The target was UPF0102 protein SAMN05428964_102431 from Thalassospira, whose residues carry no prefix here: MKSGRTARNAGIYERRKAERTGRRAEWVCTLWLRLCGYRILATRFRCPVGEIDIIAQKGNLIAAVEVKNRRNIYDALNALRPKQQQRIARALSTFATRIGHHGDLRFDIIAISNGWRLKHLKNAWML

The starting binder was an antibody Fv, numbered sequentially along its heavy (H:) and light (L:) chains: VH: QVQLVQSGAEVKKPGASVKVSCKASGYTFQDHDMHWVRQAPGQGLEWMGYIDPKNGKAKYNEKFKGKATMTSDTSASTAYMELSSLRSDDTAVYYCARDKGFGHGFDYWGQGTTVTVSS VL: DIVMTQSPSTLSASVGDRVTITCKASQSVYGALAWYQQKPGKAPKLLISDASTLQSGVPSRFSGSGSGTEFTLTISSLQPDDFATYFCQQLFLLPLTFGQGTKLEIK

Predicted starting complex, target first:
Amino acid sequence: MKSGRTARNAGIYERRKAERTGRRAEWVCTLWLRLCGYRILATRFRCPVGEIDIIAQKGNLIAAVEVKNRRNIYDALNALRPKQQQRIARALSTFATRIGHHGDLRFDIIAISNGWRLKHLKNAWML
Amino acid sequence: QVQLVQSGAEVKKPGASVKVSCKASGYTFQDHDMHWVRQAPGQGLEWMGYIDPKNGKAKYNEKFKGKATMTSDTSASTAYMELSSLRSDDTAVYYCARDKGFGHGFDYWGQGTTVTVSS
Amino acid sequence: DIVMTQSPSTLSASVGDRVTITCKASQSVYGALAWYQQKPGKAPKLLISDASTLQSGVPSRFSGSGSGTEFTLTISSLQPDDFATYFCQQLFLLPLTFGQGTKLEIK
Repeated sequence: MKSGRTARNAGIYERRKAERTGRRAEWVCTLWLRLCGYRILATRFRCPVGEIDIIAQKGNLIAAVEVKNRRNIYDALNALRPKQQQRIARALSTFATRIGHHGDLRFDIIAISNGWRLKHLKNAWML
Repeated sequence: QVQLVQSGAEVKKPGASVKVSCKASGYTFQDHDMHWVRQAPGQGLEWMGYIDPKNGKAKYNEKFKGKATMTSDTSASTAYMELSSLRSDDTAVYYCARDKGFGHGFDYWGQGTTVTVSS
Repeated sequence: DIVMTQSPSTLSASVGDRVTITCKASQSVYGALAWYQQKPGKAPKLLISDASTLQSGVPSRFSGSGSGTEFTLTISSLQPDDFATYFCQQLFLLPLTFGQGTKLEIK
């Protein structure tokens, strides 16, 4: 009983810590995107068919941005599984339809590590 | 001052194993991936894989899965690569190289370790 | 796997010449490309990161350009110290891959 509750509590703590780290990383990425001239349309967008970390707009372009807490693009791309790519694509289509967007759509990755170090890879995958 | 110092040259017979070391200094060892690159005599550079010293996980070029095993010892700031079941075509210079990060390339290289496999 | 193809394989040039080495990727690597110089018996030395960013301590006669699938390394005025083999490398997807190399021979 005691060790089971202690192990369960440790698991909850680790999940909450990972969630806080992910929220900080996403917040830093939104700041960086705004500095690059993007308007943030949504964060943590969810719909029945999928979800997107950040939806950002620059002119006639709307980008779905996936944030990965990795220090390299090749590691970030390896961590983004095909099933997740499909869910993001479906979610971006849903979002674009809802707002009547007829312009370009793009799928991006931001690899971010240890605070402020990041790399934005535009057009990281295709439908 | 970043420095990578590799273990000395090795001469091995076919079927043997060799373990090459790469001792890092001048930076926080766990903050950078460590890559291994081979260069056969008169040949170009061939990427073998890397280890993330923060979590001890390695990723391999498929060509070297089962041949190479990459490990690290963070307390000693040292990366290791073991080659098993050596053959004559494993004769090469083996380099460790520090990943600068974020696709910027390998900014520091060890001096290389020559492994010669002969009967 | 992303194949990196360099041309020419060997280049002969005189001191003072402007030389250009090209590297072509089999698919887009965006800007995730590095250039290295290797002299005989020595480890490679990083010259250029992100296709065009010159490393500290590298002479300004070296420059890189390109994105996507085509990249160039240019030496604006060749010096005797530039005799070496040059490699490009993509850092976009695993497995990481190098070009086959370009041997620059001074005439």

All structures and binding effects described here, however plausible, were computed rather than measured.

If H:p.Asp33Trp/H:p.Gly103Leu/L:p.Phe92Met was introduced, the prediction went, the binder would bind worse than the starting design, the first incumbent. H:Asp33 in CDR-H1 had formed a salt bridge with Arg71 and a hydrogen bond to Asn72. The backbone of H:Gly103 in CDR-H3 had also bonded to Asn72, while L:Phe92 in CDR-L3 had rested against Leu77 and Leu121. The variant could not be placed reliably on the target, and the loss could not be assigned to any one mutation. It was dropped.

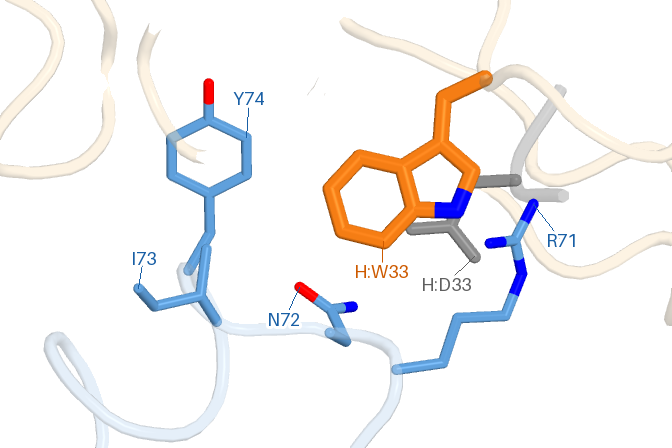
H:p.Asp33Trp is shown near Arg71, Asn72, Ile73 and Tyr74, with the old side chain gray, the new one orange and target residues blue. These views use one predicted model apiece and draw its polar contacts as dashes; the text follows the consensus of the predictions, so the two can differ.

For H:p.Lys100Pro/H:p.Gly101Leu/L:p.Leu93Gln, the computed call was far worse binding. In CDR-H3, H:Lys100 had only grazed Arg117, and H:Gly101 had brushed Arg71 and Asn72; in CDR-L3, L:Leu93 had lain against Leu77. No dependable bound arrangement emerged. Adding proline and removing glycine both restrict a backbone, so CDR-H3 may have changed shape, but the polar glutamine could also have spoiled a hydrophobic contact. The incumbent stayed.

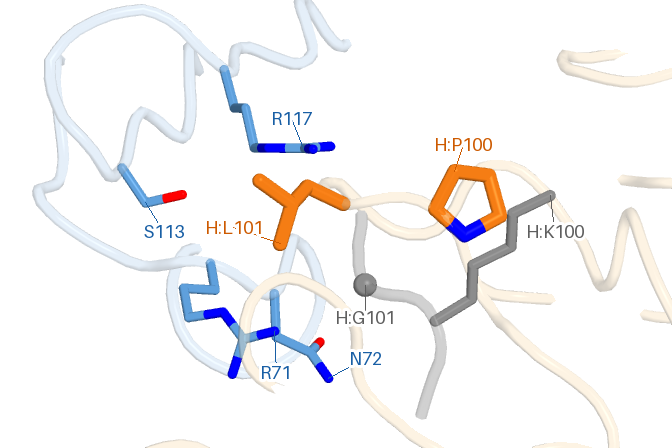
H:p.Lys100Pro/H:p.Gly101Leu is shown with Arg71, Asn72, Ser113 and Arg117.

According to the modelling, H:p.Tyr50Lys/H:p.Asp99Gln/L:p.Leu94Phe appeared to compromise binding severely. All the replaced residues had met Tyr74 on a target helix: H:Tyr50 in CDR-H2 and L:Leu94 in CDR-L3 through packing, and H:Asp99 in CDR-H3 through a hydrogen bond. H:Tyr50 had also bonded to Asp75. The new contacts were too uncertain to read, though changing charge and bulk together around one ring plausibly disrupted its fit. None of these mutations was kept.

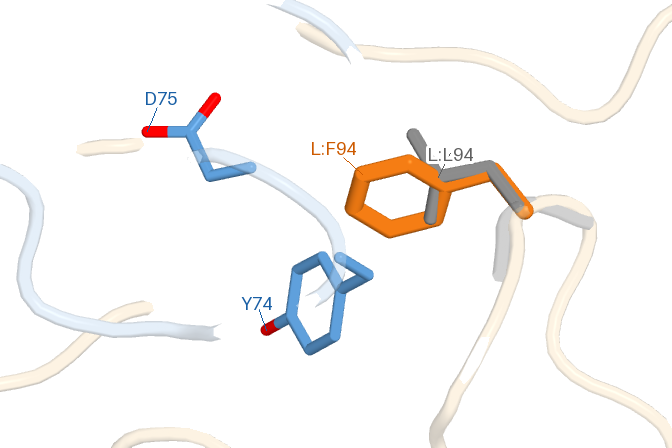
L:p.Leu94Phe is shown near Tyr74 and Asp75, with the variant superimposed on the incumbent's pose.

If H:p.Asp33Trp was made alone, the binder was expected to bind far worse. Tryptophan offered no negative charge to pair with Arg71 and needed much more room than the aspartate that had bonded to Asn72. Either problem could have mattered, and without a trustworthy placement both remained inferences. This mutation sufficed to do harm and was rejected, although the contacts did not explain why the first variant, which included it, had suffered less.

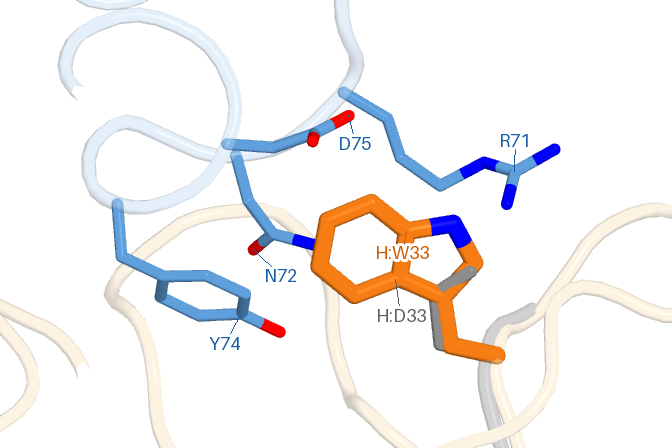
H:p.Asp33Trp is overlaid on the incumbent's pose beside Arg71, Asn72, Tyr74 and Asp75.

For H:p.Asp52Asn, the call was no real difference in predicted binding. This CDR-H2 residue exchanged its salt bridge with Arg71 for a hydrogen bond to the same residue. An amide of similar size apparently served as well as the acid, perhaps because H:Asp33 still supplied a countercharge. The incumbent was retained.

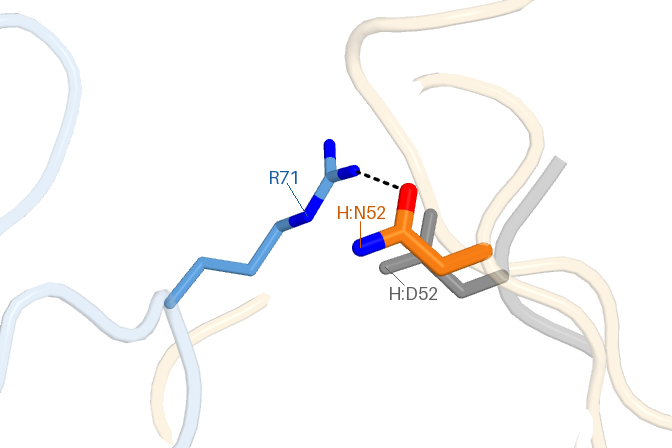
H:p.Asp52Asn is shown beside Arg71.

With H:p.Asp33Glu in place, the binder was predicted to bind worse. Glutamate preserved the charge but added a methylene group, and the well-defined contacts with Arg71 and Asn72 gave way to an uncertain binding arrangement. Together with the tryptophan result, this suggested that the position needed a short side chain and that charge alone was not enough. Aspartate stayed.

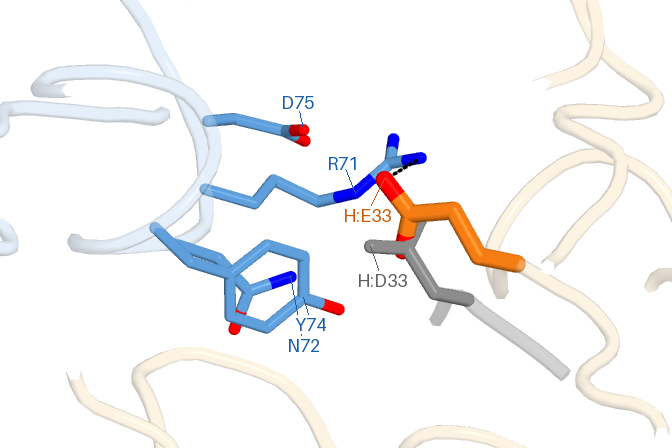
H:p.Asp33Glu is shown with Arg71, Asn72, Tyr74 and Asp75.

In the calculations, L:p.Ala32Val appeared to boost binding. The alanine, in CDR-L1, had made no consistent contact with the target, whereas valine just reached Leu121. Elsewhere, H:Asp33 gained a hydrogen bond to Tyr74. A slightly larger hydrophobic group may have filled spare room at the interface, although so light a contact explained the gain only in part. This variant became the incumbent.

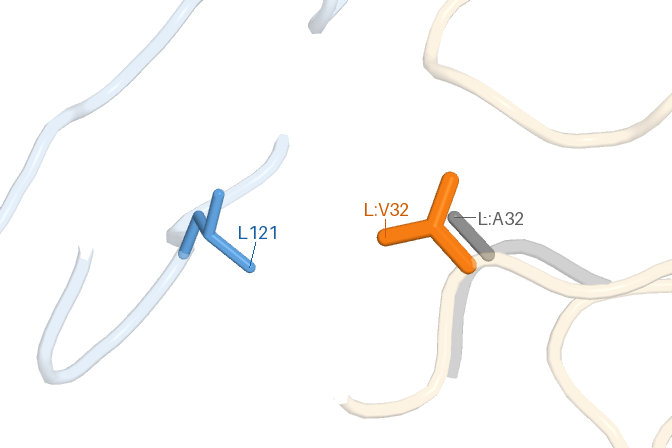
L:p.Ala32Val is shown beside Leu121.

For L:p.Leu94Met, the computed call was about the same binding as the new incumbent. Leucine had sat against Tyr74; methionine kept that contact and extended to Asn78, while the bond from H:Asp33 to Tyr74 disappeared. Either nonpolar side chain seemed able to cover the ring, and the extra reach brought no net benefit. Leucine was kept.

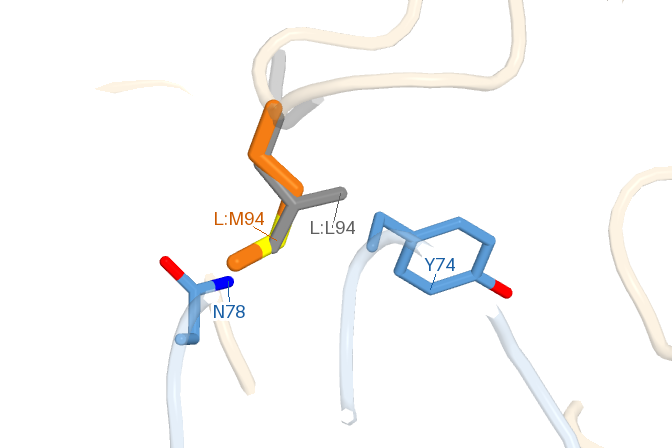
L:p.Leu94Met is shown with Tyr74 and Asn78.

Going by the prediction, L:p.Tyr30Phe appeared neutral. The CDR-L1 tyrosine had leaned on Leu121 and Asn123 and hydrogen-bonded to the Asn123 backbone. Phenylalanine, which lacks the hydroxyl, retained only the packing against Asn123. The lost interactions therefore seemed to have contributed little overall, possibly because a hydroxyl must give up water to bond across an interface. The incumbent stood.

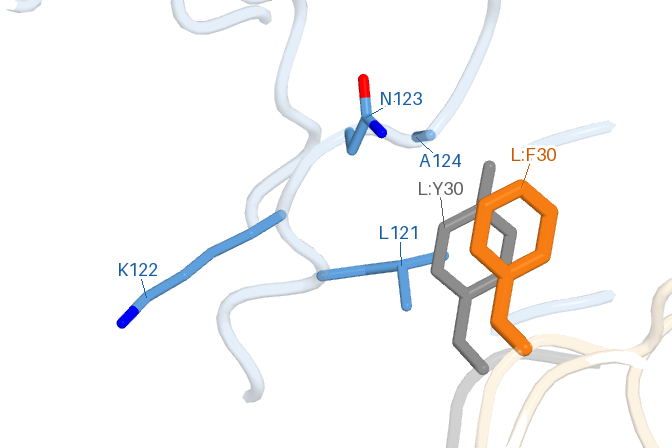
L:p.Tyr30Phe is shown alongside Leu121, Lys122, Asn123 and Ala124.

If H:p.Asp31Ser was made, the binder was expected to bind about equally well. The CDR-H1 aspartate had been linked to Arg71 by a backbone hydrogen bond, whereas serine only skimmed that residue. Tyr74 also lost its bond from H:Asp33 and its packing with H:His35. Unlike H:Asp33, this acid had formed no salt bridge, which may have made it easier to replace. The mutation was not carried forward.

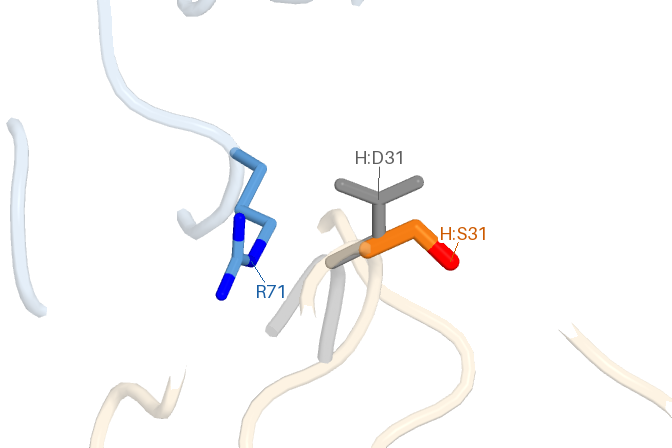
H:p.Asp31Ser is shown near Arg71.

For L:p.Leu91Val, the modelled call was no appreciable difference. Leucine in CDR-L3 had made glancing contact with Ile73 and Tyr74, and the shorter valine settled against Tyr74. The position apparently accepted either branched hydrophobic residue, and closer contact was no guarantee of a better design. The incumbent was unchanged.

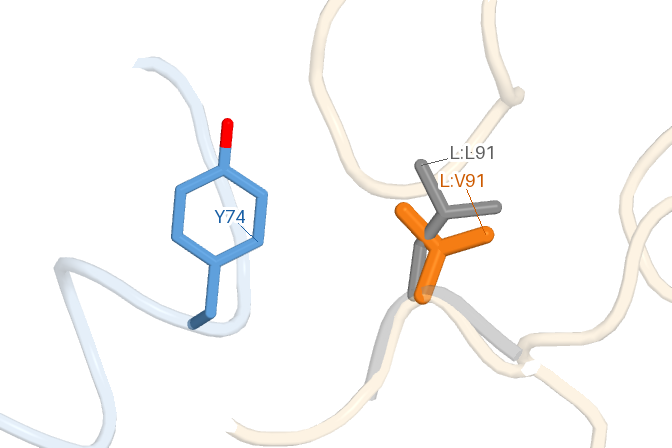
L:p.Leu91Val is shown beside Tyr74.

As computed, H:p.Lys59Thr appeared to leave binding much as it was. This CDR-H2 lysine had paired with Asp75 in the starting model, but in the incumbent it merely brushed Asn78. Threonine made no lasting contact, and the bond from H:Asp33 to Tyr74 vanished again. That bond had now repeatedly been lost without evident cost, so it was unlikely to explain the earlier valine gain. The lysine's salt bridge also looked dispensable, though lysine was kept.

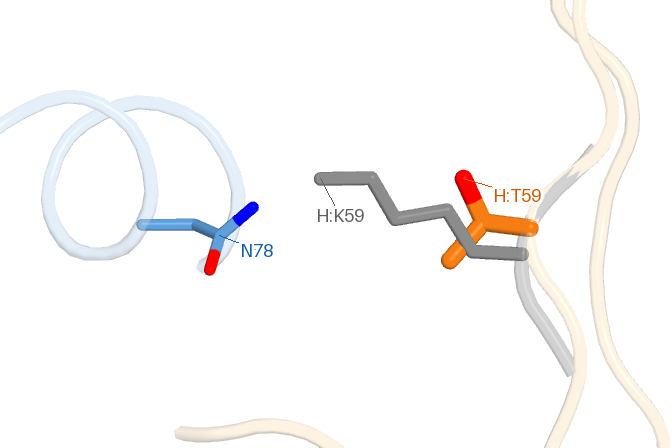
H:p.Lys59Thr is shown near Asn78.

If L:p.Tyr30Asn was introduced, the binder was predicted to bind better. Asparagine gave up the tyrosine's packing against Asn123, kept contact with Leu121, and hydrogen-bonded to the backbone of Lys122 as well as Asn123. An amide can both donate and accept hydrogen bonds, which suits the exposed main chain of a loop. Since tyrosine and phenylalanine had fared alike, the advantage probably came from a compact polar group fitting this stretch better than either ring. The variant became the incumbent, carrying L:Val32 with it.

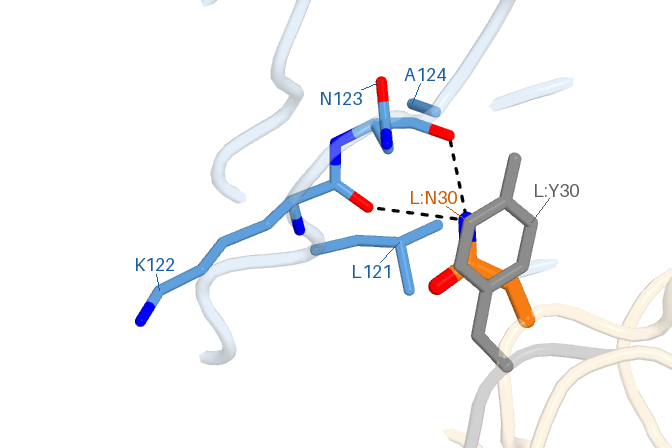
L:p.Tyr30Asn is shown alongside Leu121, Lys122, Asn123 and Ala124.

For H:p.Tyr50Glu/H:p.Asp52Asn/H:p.Phe102Leu, the computed call was better binding. H:Glu50 still lay against Tyr74 and now hydrogen-bonded to it instead of Asp75, whose like charge sat close by. H:Asn52 again replaced a salt bridge to Arg71 with a hydrogen bond. In CDR-H3, H:Leu102 preserved the phenylalanine's main-chain bond with Arg71 and its packing against Arg71, Ala111, Arg117 and Leu118, but not its contacts with Lys119 and Asn72.

The effects spread further. H:Gln30 gained a backbone hydrogen bond to Arg71, L:Val32 and L:Phe92 closed against Ile73, and H:Lys54 no longer held its positive charge near Arg71. Meanwhile H:His35 and H:Asp99 lost their bonds to Tyr74. This comparison could not apportion credit, and all three mutations passed into the new incumbent.

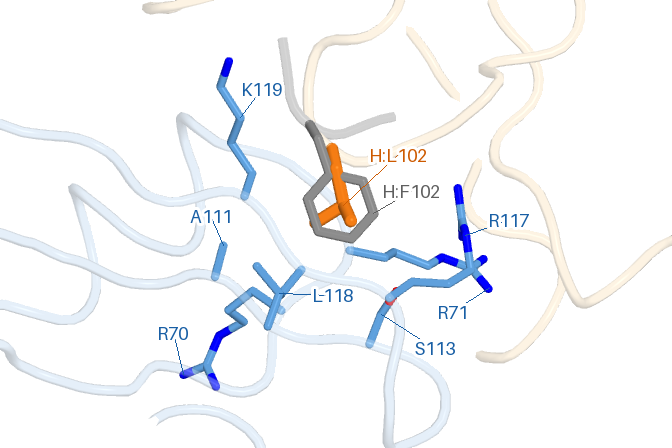
H:p.Phe102Leu is shown among Arg70, Arg71, Ala111, Ser113, Arg117, Leu118 and Lys119.

According to the modelling, the reversion H:p.Glu50Tyr appeared to compromise binding. Tyrosine kept the packing against Tyr74 but hydrogen-bonded to Asp75 instead, and H:His35 and H:Asp99 regained their bonds to Tyr74. However, L:Phe92 lost Ile73, and H:Asp33 came close to the like-charged Asp75. This isolated glutamate as beneficial in this background. Its direct bond to Tyr74, with the accompanying packing, presumably outweighed its own repulsion from Asp75, and it was retained.

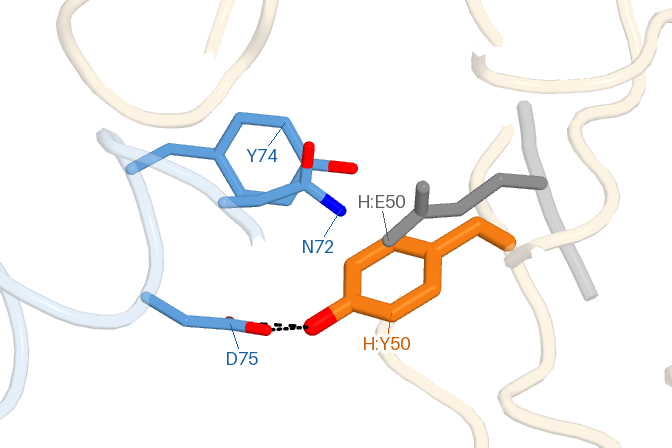
H:p.Glu50Tyr is shown with Asn72, Tyr74 and Asp75.

The best design overall thus carried H:p.Tyr50Glu/H:p.Asp52Asn/H:p.Phe102Leu/L:p.Tyr30Asn/L:p.Ala32Val. It was predicted to bind far better than the start, through a confidently modelled interface.

Its sequence was: VH: QVQLVQSGAEVKKPGASVKVSCKASGYTFQDHDMHWVRQAPGQGLEWMGEINPKNGKAKYNEKFKGKATMTSDTSASTAYMELSSLRSDDTAVYYCARDKGLGHGFDYWGQGTTVTVSS VL: DIVMTQSPSTLSASVGDRVTITCKASQSVNGVLAWYQQKPGKAPKLLISDASTLQSGVPSRFSGSGSGTEFTLTISSLQPDDFATYFCQQLFLLPLTFGQGTKLEIK

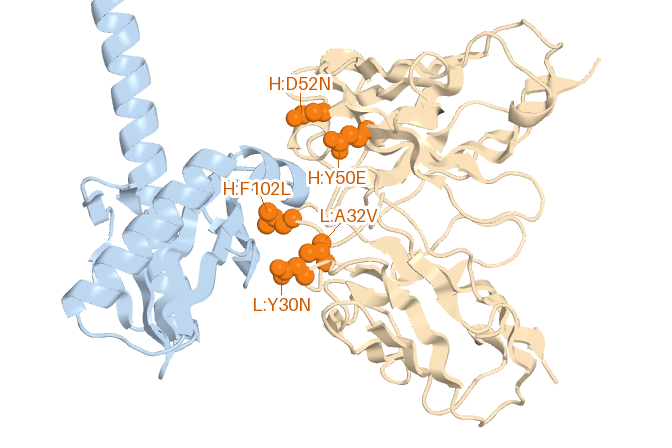
The whole final complex is shown with the target pale blue, the binder pale orange and the side chains that differ from the start as orange spheres.

Taken together, the predictions favored a binder that gripped the target from Arg71 to Tyr74. Arg71 and Asn72 called for the short acid H:Asp33, supported by either aspartate or asparagine at H:52. Tyr74 was best served by glutamate at H:50, with nonpolar cover from L:Leu96 and from leucine or methionine at L:94. A hydrophobic residue at H:102 spanned Arg71 and the target strands, although leucine was never compared with phenylalanine in isolation. On the light chain, the predictions favored valine at L:32 near Ile73 and asparagine at L:30 against the Lys122 and Asn123 backbone. L:Phe92 against Ile73 and Leu77, and L:Asp50 paired with Lys119, also belonged to the modelled interface but were not tested singly.

The predictions argued most clearly against lengthening or enlarging H:Asp33. They also disfavored the combinations that replaced CDR-H3 glycines with leucine, and the one that put lysine, glutamine and phenylalanine around Tyr74, although individual blame there remained unresolved.